# Editing a minibinder against the mercuric resistance operon regulatory protein

The target was the bacterial mercuric resistance operon regulatory protein: MRSGEVASGAGVSVQTVRYYERRGLLSRPPRSSSGYRAYPVDAVAVVRFVKRAQEQGFTLDEIEELLHLAEGGPEDCEAARDLAQVKIDQLAMKVSELERMRQSLTDLVNTCDRPRGDRCCPLIQALNDEGTAR

The starting design was a 93-residue minibinder: SRARRAMRRALAAHGVSERDFRQGGRALARQLGDDYLHDQVENYFDFAFEDEEDDEDDEEEEREYPAGNRRFLREGQALIRLVARYLARARAQ

Co-folded model of the target and the binder:
Amino acid sequence: MRSGEVASGAGVSVQTVRYYERRGLLSRPPRSSSGYRAYPVDAVAVVRFVKRAQEQGFTLDEIEELLHLAEGGPEDCEAARDLAQVKIDQLAMKVSELERMRQSLTDLVNTCDRPRGDRCCPLIQALNDEGTAR
Amino acid sequence: SRARRAMRRALAAHGVSERDFRQGGRALARQLGDDYLHDQVENYFDFAFEDEEDDEDDEEEEREYPAGNRRFLREGQALIRLVARYLARARAQ
């Protein structure tokens, strides 16, 4: 398959397919007799997997590890599960932090209703104080 | 390729070197704890500056599959503006 066919099939740009190749997420394809890159038929599935894993919050380094574990067959399934569990825990912590931030800003906005003649604002002051109160 | 040239023009328009883009983007991603942003900075840096041998093949493929390439360019330009604002703010302090 040509780079454009892989990109179209996976819903990404040609540049993203090339980037995944250079990062080692795709094997470097041979050149056809016409000189274009000839990706294997399963390249679309690999690119779709990488794209979906990024959407779940995996870094490309983590995705590379997942792909390597998938090539190892069933015996590496526990290692892949452990990697995913670490990511789940990280995401849960980020969600908790974002919810606290969202609620804190909501509360501050509800109290901030005065015009500013200086540059002091309860929102700005609370953000400055948060850096010291932790 | 046209995409590569457009990205380089956008950097120049904001007065951001390729090194400043990568280092500034990495720093911003680290400050925000945003791994997706980090990977986007690396993707666009690698695209713009690392692989020039296959530009002719890339240009042909870009013409044949334009929708994904238009999104890539739009997102890249937005990313450059974001990093440029970050760098300008850091310089002012």

The site lay mostly near the target's N-terminus. There, helical residues V14, Q15, T16 and Y19 sat among many arginines, including R18, R22 and R23 in a helix and R2, R28, R31 and R37 in loops. Target residues Q54, T59, L60 and K94 extended this positively charged surface.

All structures and outcomes here are computed predictions, and none has been checked by experiment. Each variant was made from the running best and compared with it.

Variant 1. E61K, in the binder's fourth helix, was predicted to be neutral. It reversed a negative charge, but neither the start nor the variant could be placed reliably on the target, so contacts offered no explanation. The start remained the running best.

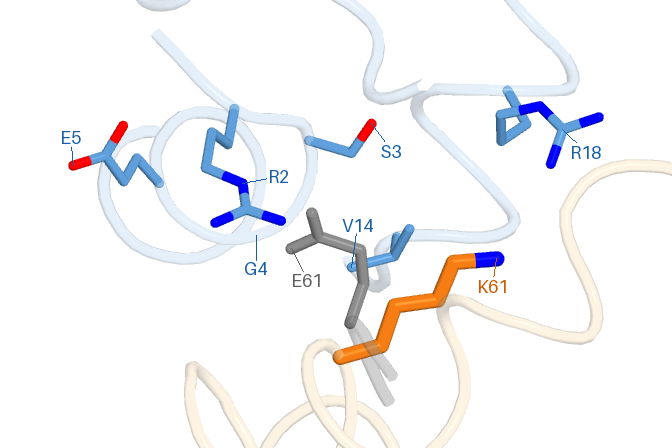
Binder edit E61K with target R2, S3, V14 and R18, showing the old side chain in gray, the new one in orange and target residues in blue. Dashes in these pictures mark polar contacts in a single prediction; the text follows the consensus of the predictions, so the two can differ.

Variant 2. The edit F72S was predicted to be tolerated, with no gain. An aromatic ring in the binder's fifth helix gave way to a small hydroxyl side chain. The binding geometry stayed uncertain, and the edit was not kept.

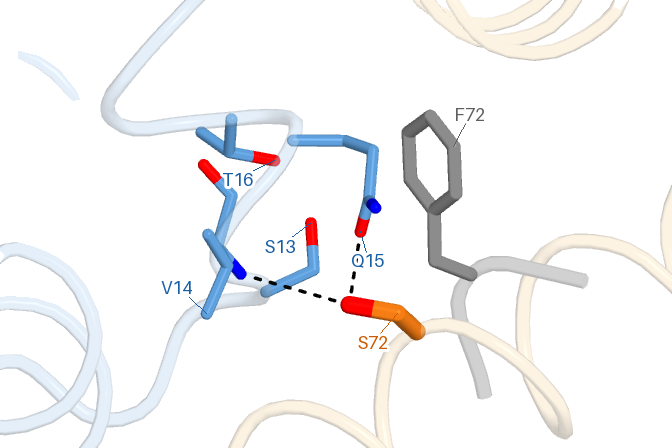
Binder edit F72S with target S13, V14, Q15 and T16.

Variant 3. One position earlier in that helix, R71M was predicted to be neutral. Methionine removed a positive charge while keeping a long, flexible side chain. That might suit an arginine-rich target, but no dependable placement emerged and the start was retained.

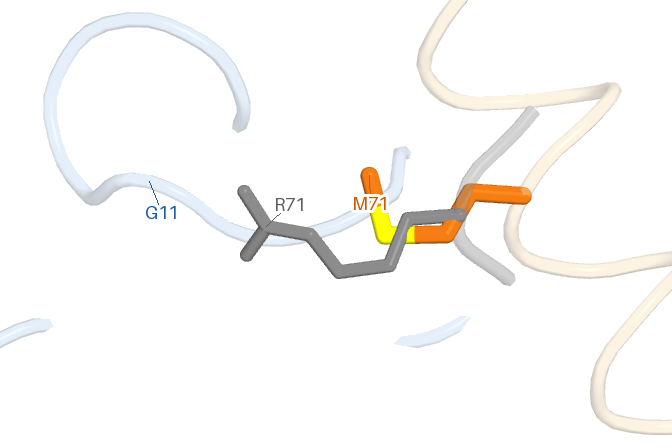
Binder edit R71M with target G11.

Variant 4. Together, F47Y and N69S were predicted to be neutral. The first added a hydroxyl to a ring in the binder's third helix, and the second shortened a polar side chain in the fifth. The interface remained unresolved, and neither was carried forward.

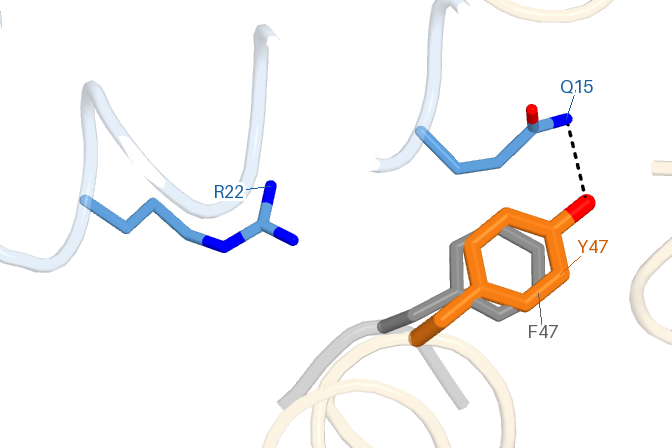
Binder edit F47Y with target Q15 and R22.

Variant 5. F72Q was predicted to be tolerated, leaving the running best unchanged. Glutamine offered more reach for hydrogen bonding than serine had at this fifth-helix position, but no target partner could be assigned with confidence.

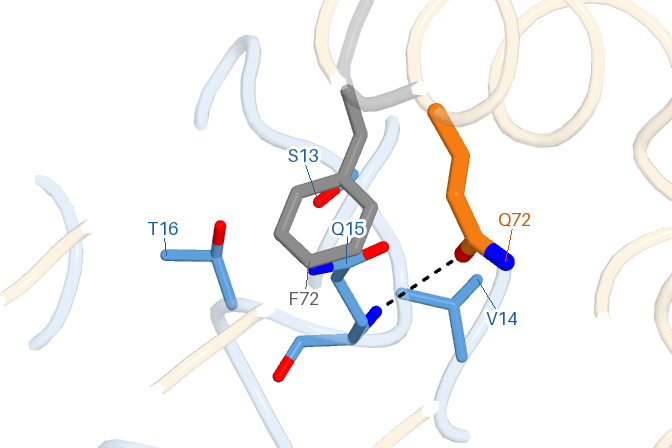
Binder edit F72Q with target S13, V14, Q15 and T16.

Variant 6. For D54L, the predicted effect was neutral. It traded an acid for a hydrophobic side chain in the loop between the binder's third and fourth helices. Neither residue had trustworthy contacts, and the aspartate stayed.

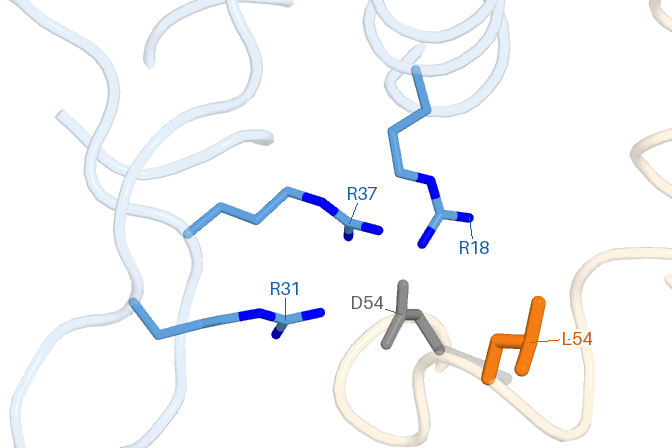
Binder edit D54L with target R18, R31 and R37.

Variant 7. D46N, in the binder's third helix, was predicted to be neutral and was set aside. Asparagine kept roughly the shape of aspartate without its charge, a change that did not settle how the binder met the target.

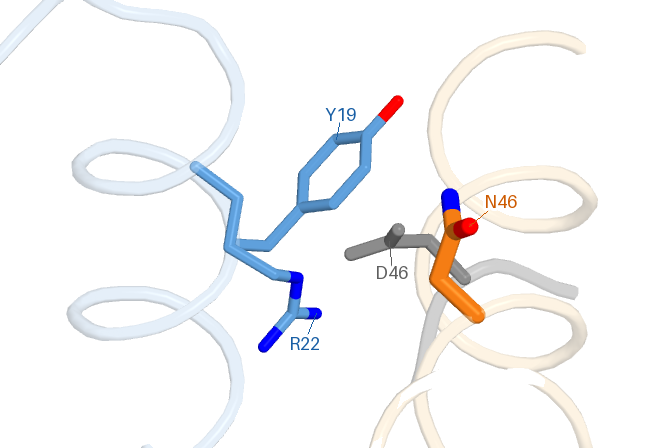
Binder edit D46N with target Y19 and R22.

Variant 8. F72M was predicted to be tolerated but brought no advantage, so phenylalanine stayed. Small, polar and flexible hydrophobic replacements had now fared alike at binder position 72. With the binder's placement in doubt, this said little about what the position would need in a formed interface.

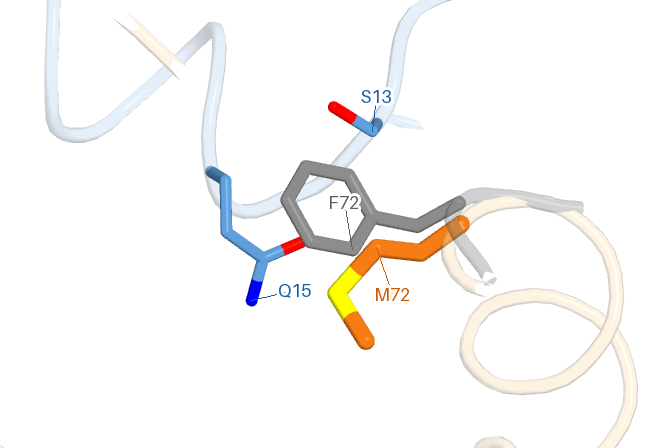
Binder edit F72M with target S13 and Q15, the old binder overlaid on the new pose.

Variant 9. The prediction for E62D was neutral. It shortened an acidic side chain in the binder's fourth helix by one carbon and preserved the charge. The complex remained poorly defined, and the edit was dropped.

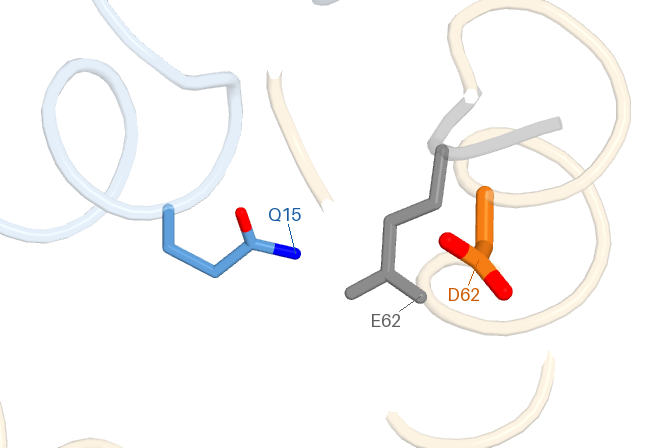
Binder edit E62D with target Q15.

Variant 10. The pair D39L and Y65G was predicted to be deleterious. Leucine replaced an acid in the binder's third helix, while glycine removed a loop's aromatic ring and probably loosened its backbone. Neither edit was tested alone, and there were no reliable contacts to explain the decline. Both were discarded.

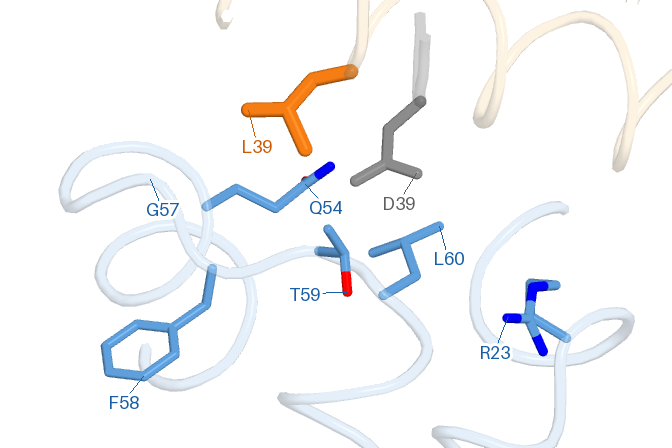
Binder edit D39L with target R23, Q54, T59 and L60.

Variant 11. D39I combined with E42Y was predicted to be damaging, and the start was kept. Both edits replaced acids in the binder's third helix with bulkier, uncharged residues, and the interface was again uncertain. This pair shared a branched hydrophobic residue at position 39 with the previous one, which suggested a liability without isolating it.

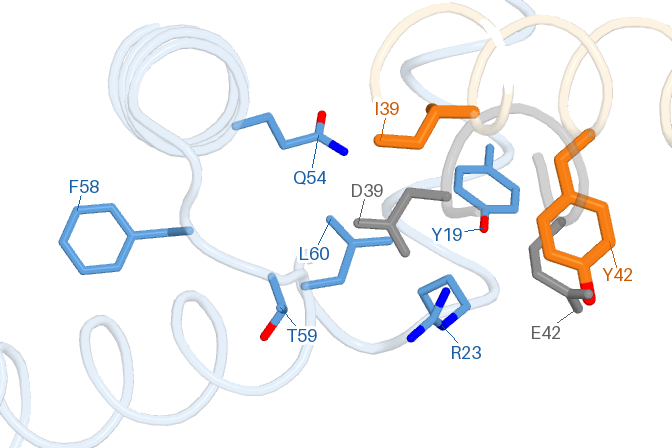
Binder edits D39I and E42Y with target Y19, R23, Q54 and L60.

Variant 12. D35E was predicted to be neutral. It lengthened an acidic side chain near the beginning of the binder's third helix. The extra reach produced no credible docking arrangement, and the edit was left behind.

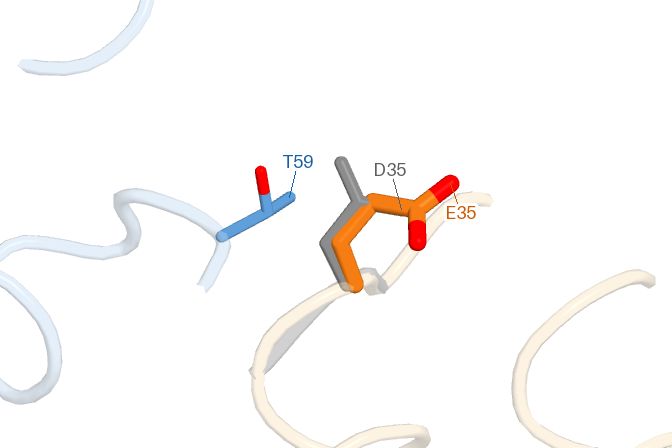
Binder edit D35E with target T59, the old binder overlaid on the new pose.

Variant 13. N43M was predicted to be strongly advantageous and became the running best. With asparagine at this third-helix position, the binder had lacked a reliable placement. With methionine it had one, and the new side chain rested against target T16 and Y19. A likely reason is that methionine can mould itself to a threonine methyl group and an aromatic ring, whereas the shorter, polar asparagine is costly to bury without hydrogen-bond partners.

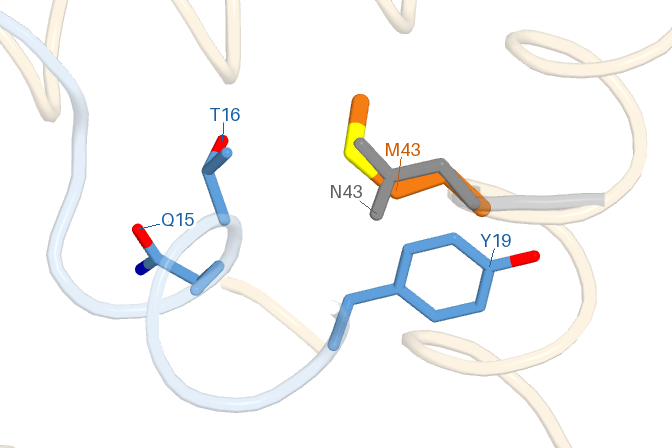
Binder edit N43M with target Q15, T16 and Y19.

Variant 14. The loop edit Y65D was predicted to be beneficial, and it joined N43M in the running best. The tyrosine had lain against target G4, E5 and S8, while the aspartate only grazed target G4, A7, V12, S13 and V14. Salt bridges also shifted elsewhere. Binder D54 gained one with target R37, and binder D57 paired with target R31 and R37. Meanwhile, binder E53 lost its links to target R18 and R37, and binder D55 lost its link to target R31. The benefit may have come from letting this acidic stretch settle differently among the arginines, since direct contact at position 65 became lighter.

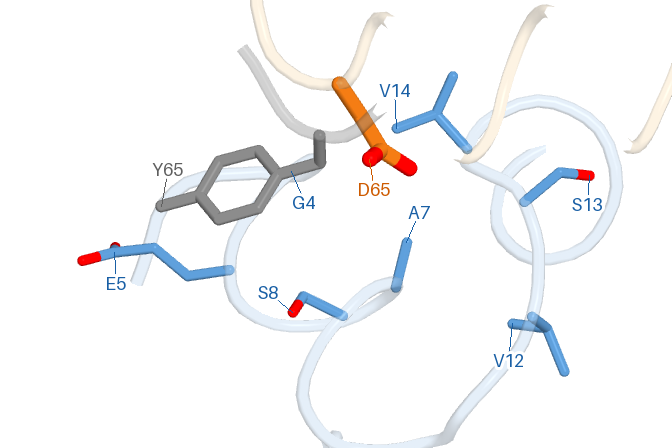
Binder edit Y65D with target G4, E5, A7, S8 and V12.

Variant 15. D58W, in the binder's fourth helix, was predicted to be neutral and was not adopted. The aspartate had only brushed target R18, whereas tryptophan lay across target V14, Q15 and R18. However, binder D51 lost its salt bridge with target R18, which may have offset the added packing.

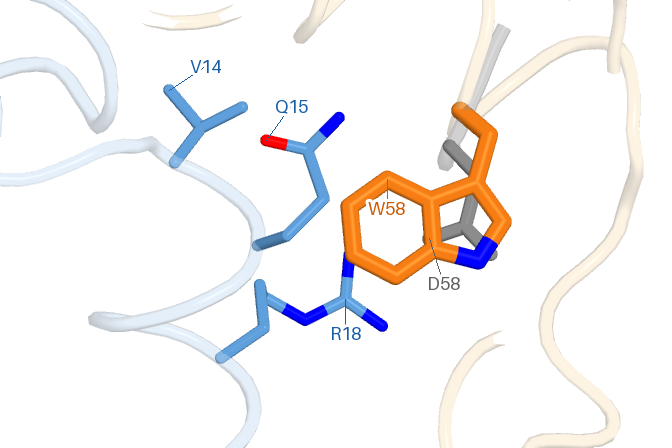
Binder edit D58W with target V14, Q15 and R18.

Variant 16. D46W and D58W together were predicted to be advantageous, and both entered the running best. Binder D46 had contacted target Y19 and formed a salt bridge with target R22. Its replacement spread over target R18, Y19 and R22, while binder W58 again covered target V14, Q15 and R18. Binder E50 gained a salt bridge to target R22 as binder D51 lost its packing and charge pairing there. Because D58W alone had been neutral, the gain pointed to D46W, by itself or in combination. Its broad ring plausibly suited the tyrosine and the long arginine side chains, with a nearby acid taking over the charge pairing.

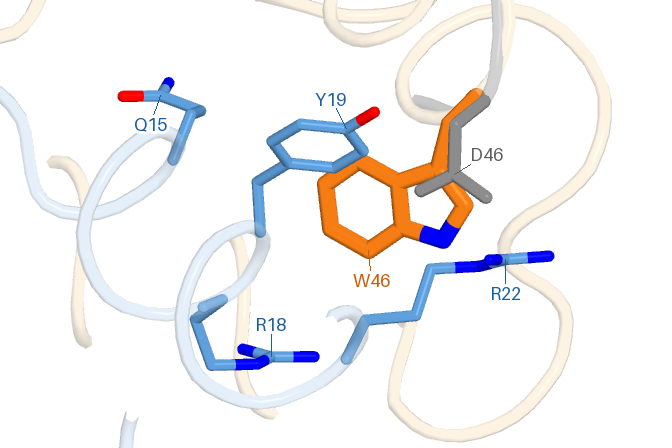
Binder edit D46W with target Q15, R18, Y19 and R22.

Variant 17. W58E with D65E was predicted to be tolerated, without improving on the running best, so neither was kept. Binder position 58 went from broad packing to a glancing contact with target R18, while position 65 went from light contact to resting against target A7 and S8. Binder R71 gained a hydrogen bond to the backbone of target G11. On the other hand, target R18 lost its salt bridge with binder E61 and came near the like-charged binder R4. These changes may have roughly cancelled.

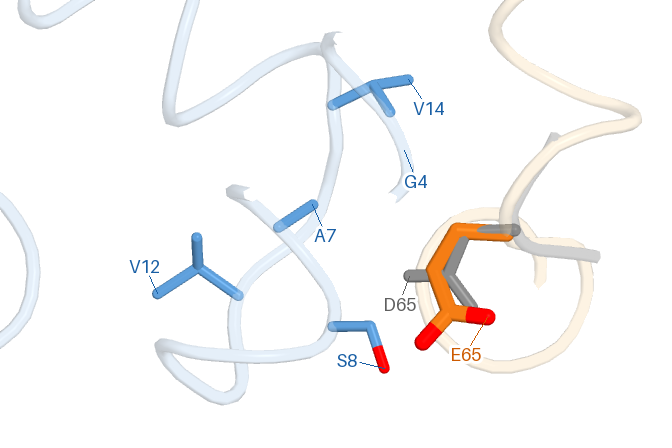
Binder edit D65E with target G4, A7, S8, V12 and V14.

Variant 18. The effect of D39T was predicted to be neutral, and the aspartate was retained. Both residues sat against target L60, but threonine lacked the aspartate's hydrogen bond to that residue's backbone. The bond therefore seemed dispensable here, at least with a small polar replacement in the binder's third helix.

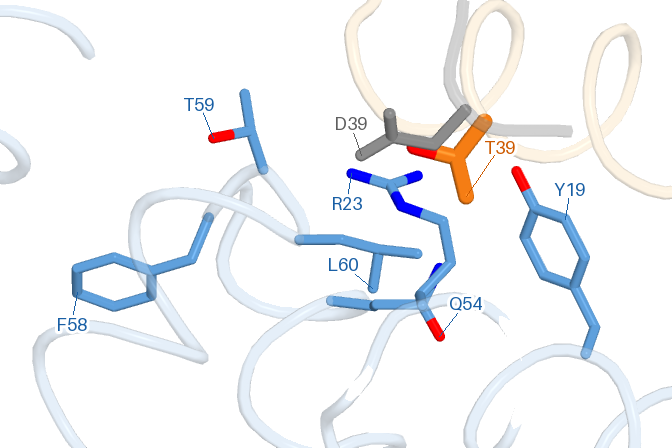
Binder edit D39T with target R23, Q54, T59 and L60.

Variant 19. On its own, W58E was predicted to be neutral, so the running best stood. Tryptophan's packing against target V14, Q15 and R18 gave way to a salt bridge with target R18, and binder R4 again approached that arginine. Charge pairing apparently could substitute for the ring, which supported the inference that binder W46 was the more important tryptophan.

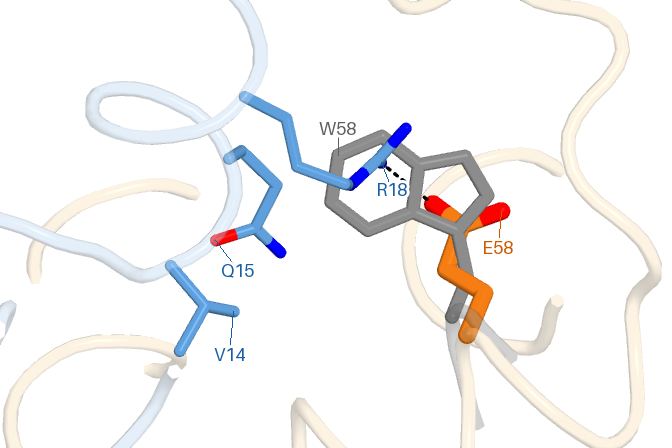
Binder edit W58E with target V14, Q15 and R18.

The overall best was variant 16, carrying N43M, D46W, D58W and Y65D: SRARRAMRRALAAHGVSERDFRQGGRALARQLGDDYLHDQVEMYFWFAFEDEEDDEDWEEEEREDPAGNRRFLREGQALIRLVARYLARARAQ

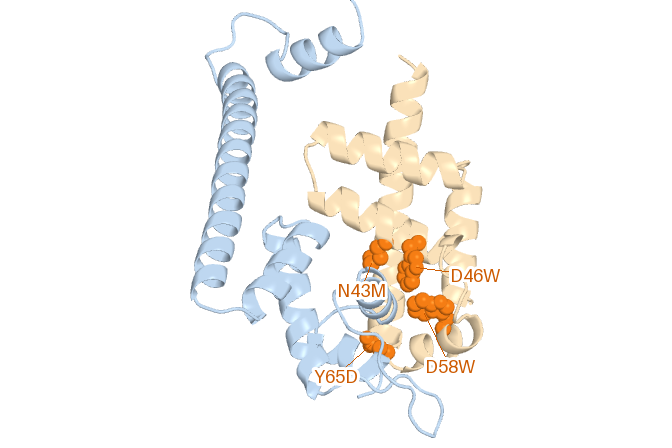
The whole final complex, with the target in pale blue, the binder in pale orange and side chains that differ from the start as orange spheres.

This design ranked far above the start, and its interface was predicted with confidence. The predictions favored a core of packing on the binder's third helix, with a flexible hydrophobic residue at position 43 against target T16 and Y19, and a broad aromatic at position 46 across target R18, Y19 and R22. Binder F47, N69 and F72 met target Q15 in the final model, although those positions were edited only while the placement was uncertain.

Around that core, the models favored acids facing the target's arginines. Binder E50 paired with target R22, binder D51 with target R18, binder E53 with target R28 and binder D57 with target R31. Binder E60 and E64 engaged target R2, and binder E61 reached target R18 and R37. At binder position 65, aspartate was preferred to tyrosine. Position 58 accepted tryptophan or glutamate, and position 39 accepted aspartate or threonine.

The predictions argued against a short polar amide at binder position 43 and, more tentatively, against leucine or isoleucine at position 39, which appeared only in paired edits. They also suggested avoiding added bulk that costs a salt bridge without a replacement, favoring designs that cover the surface around target Y19 while keeping acidic partners for the surrounding arginines.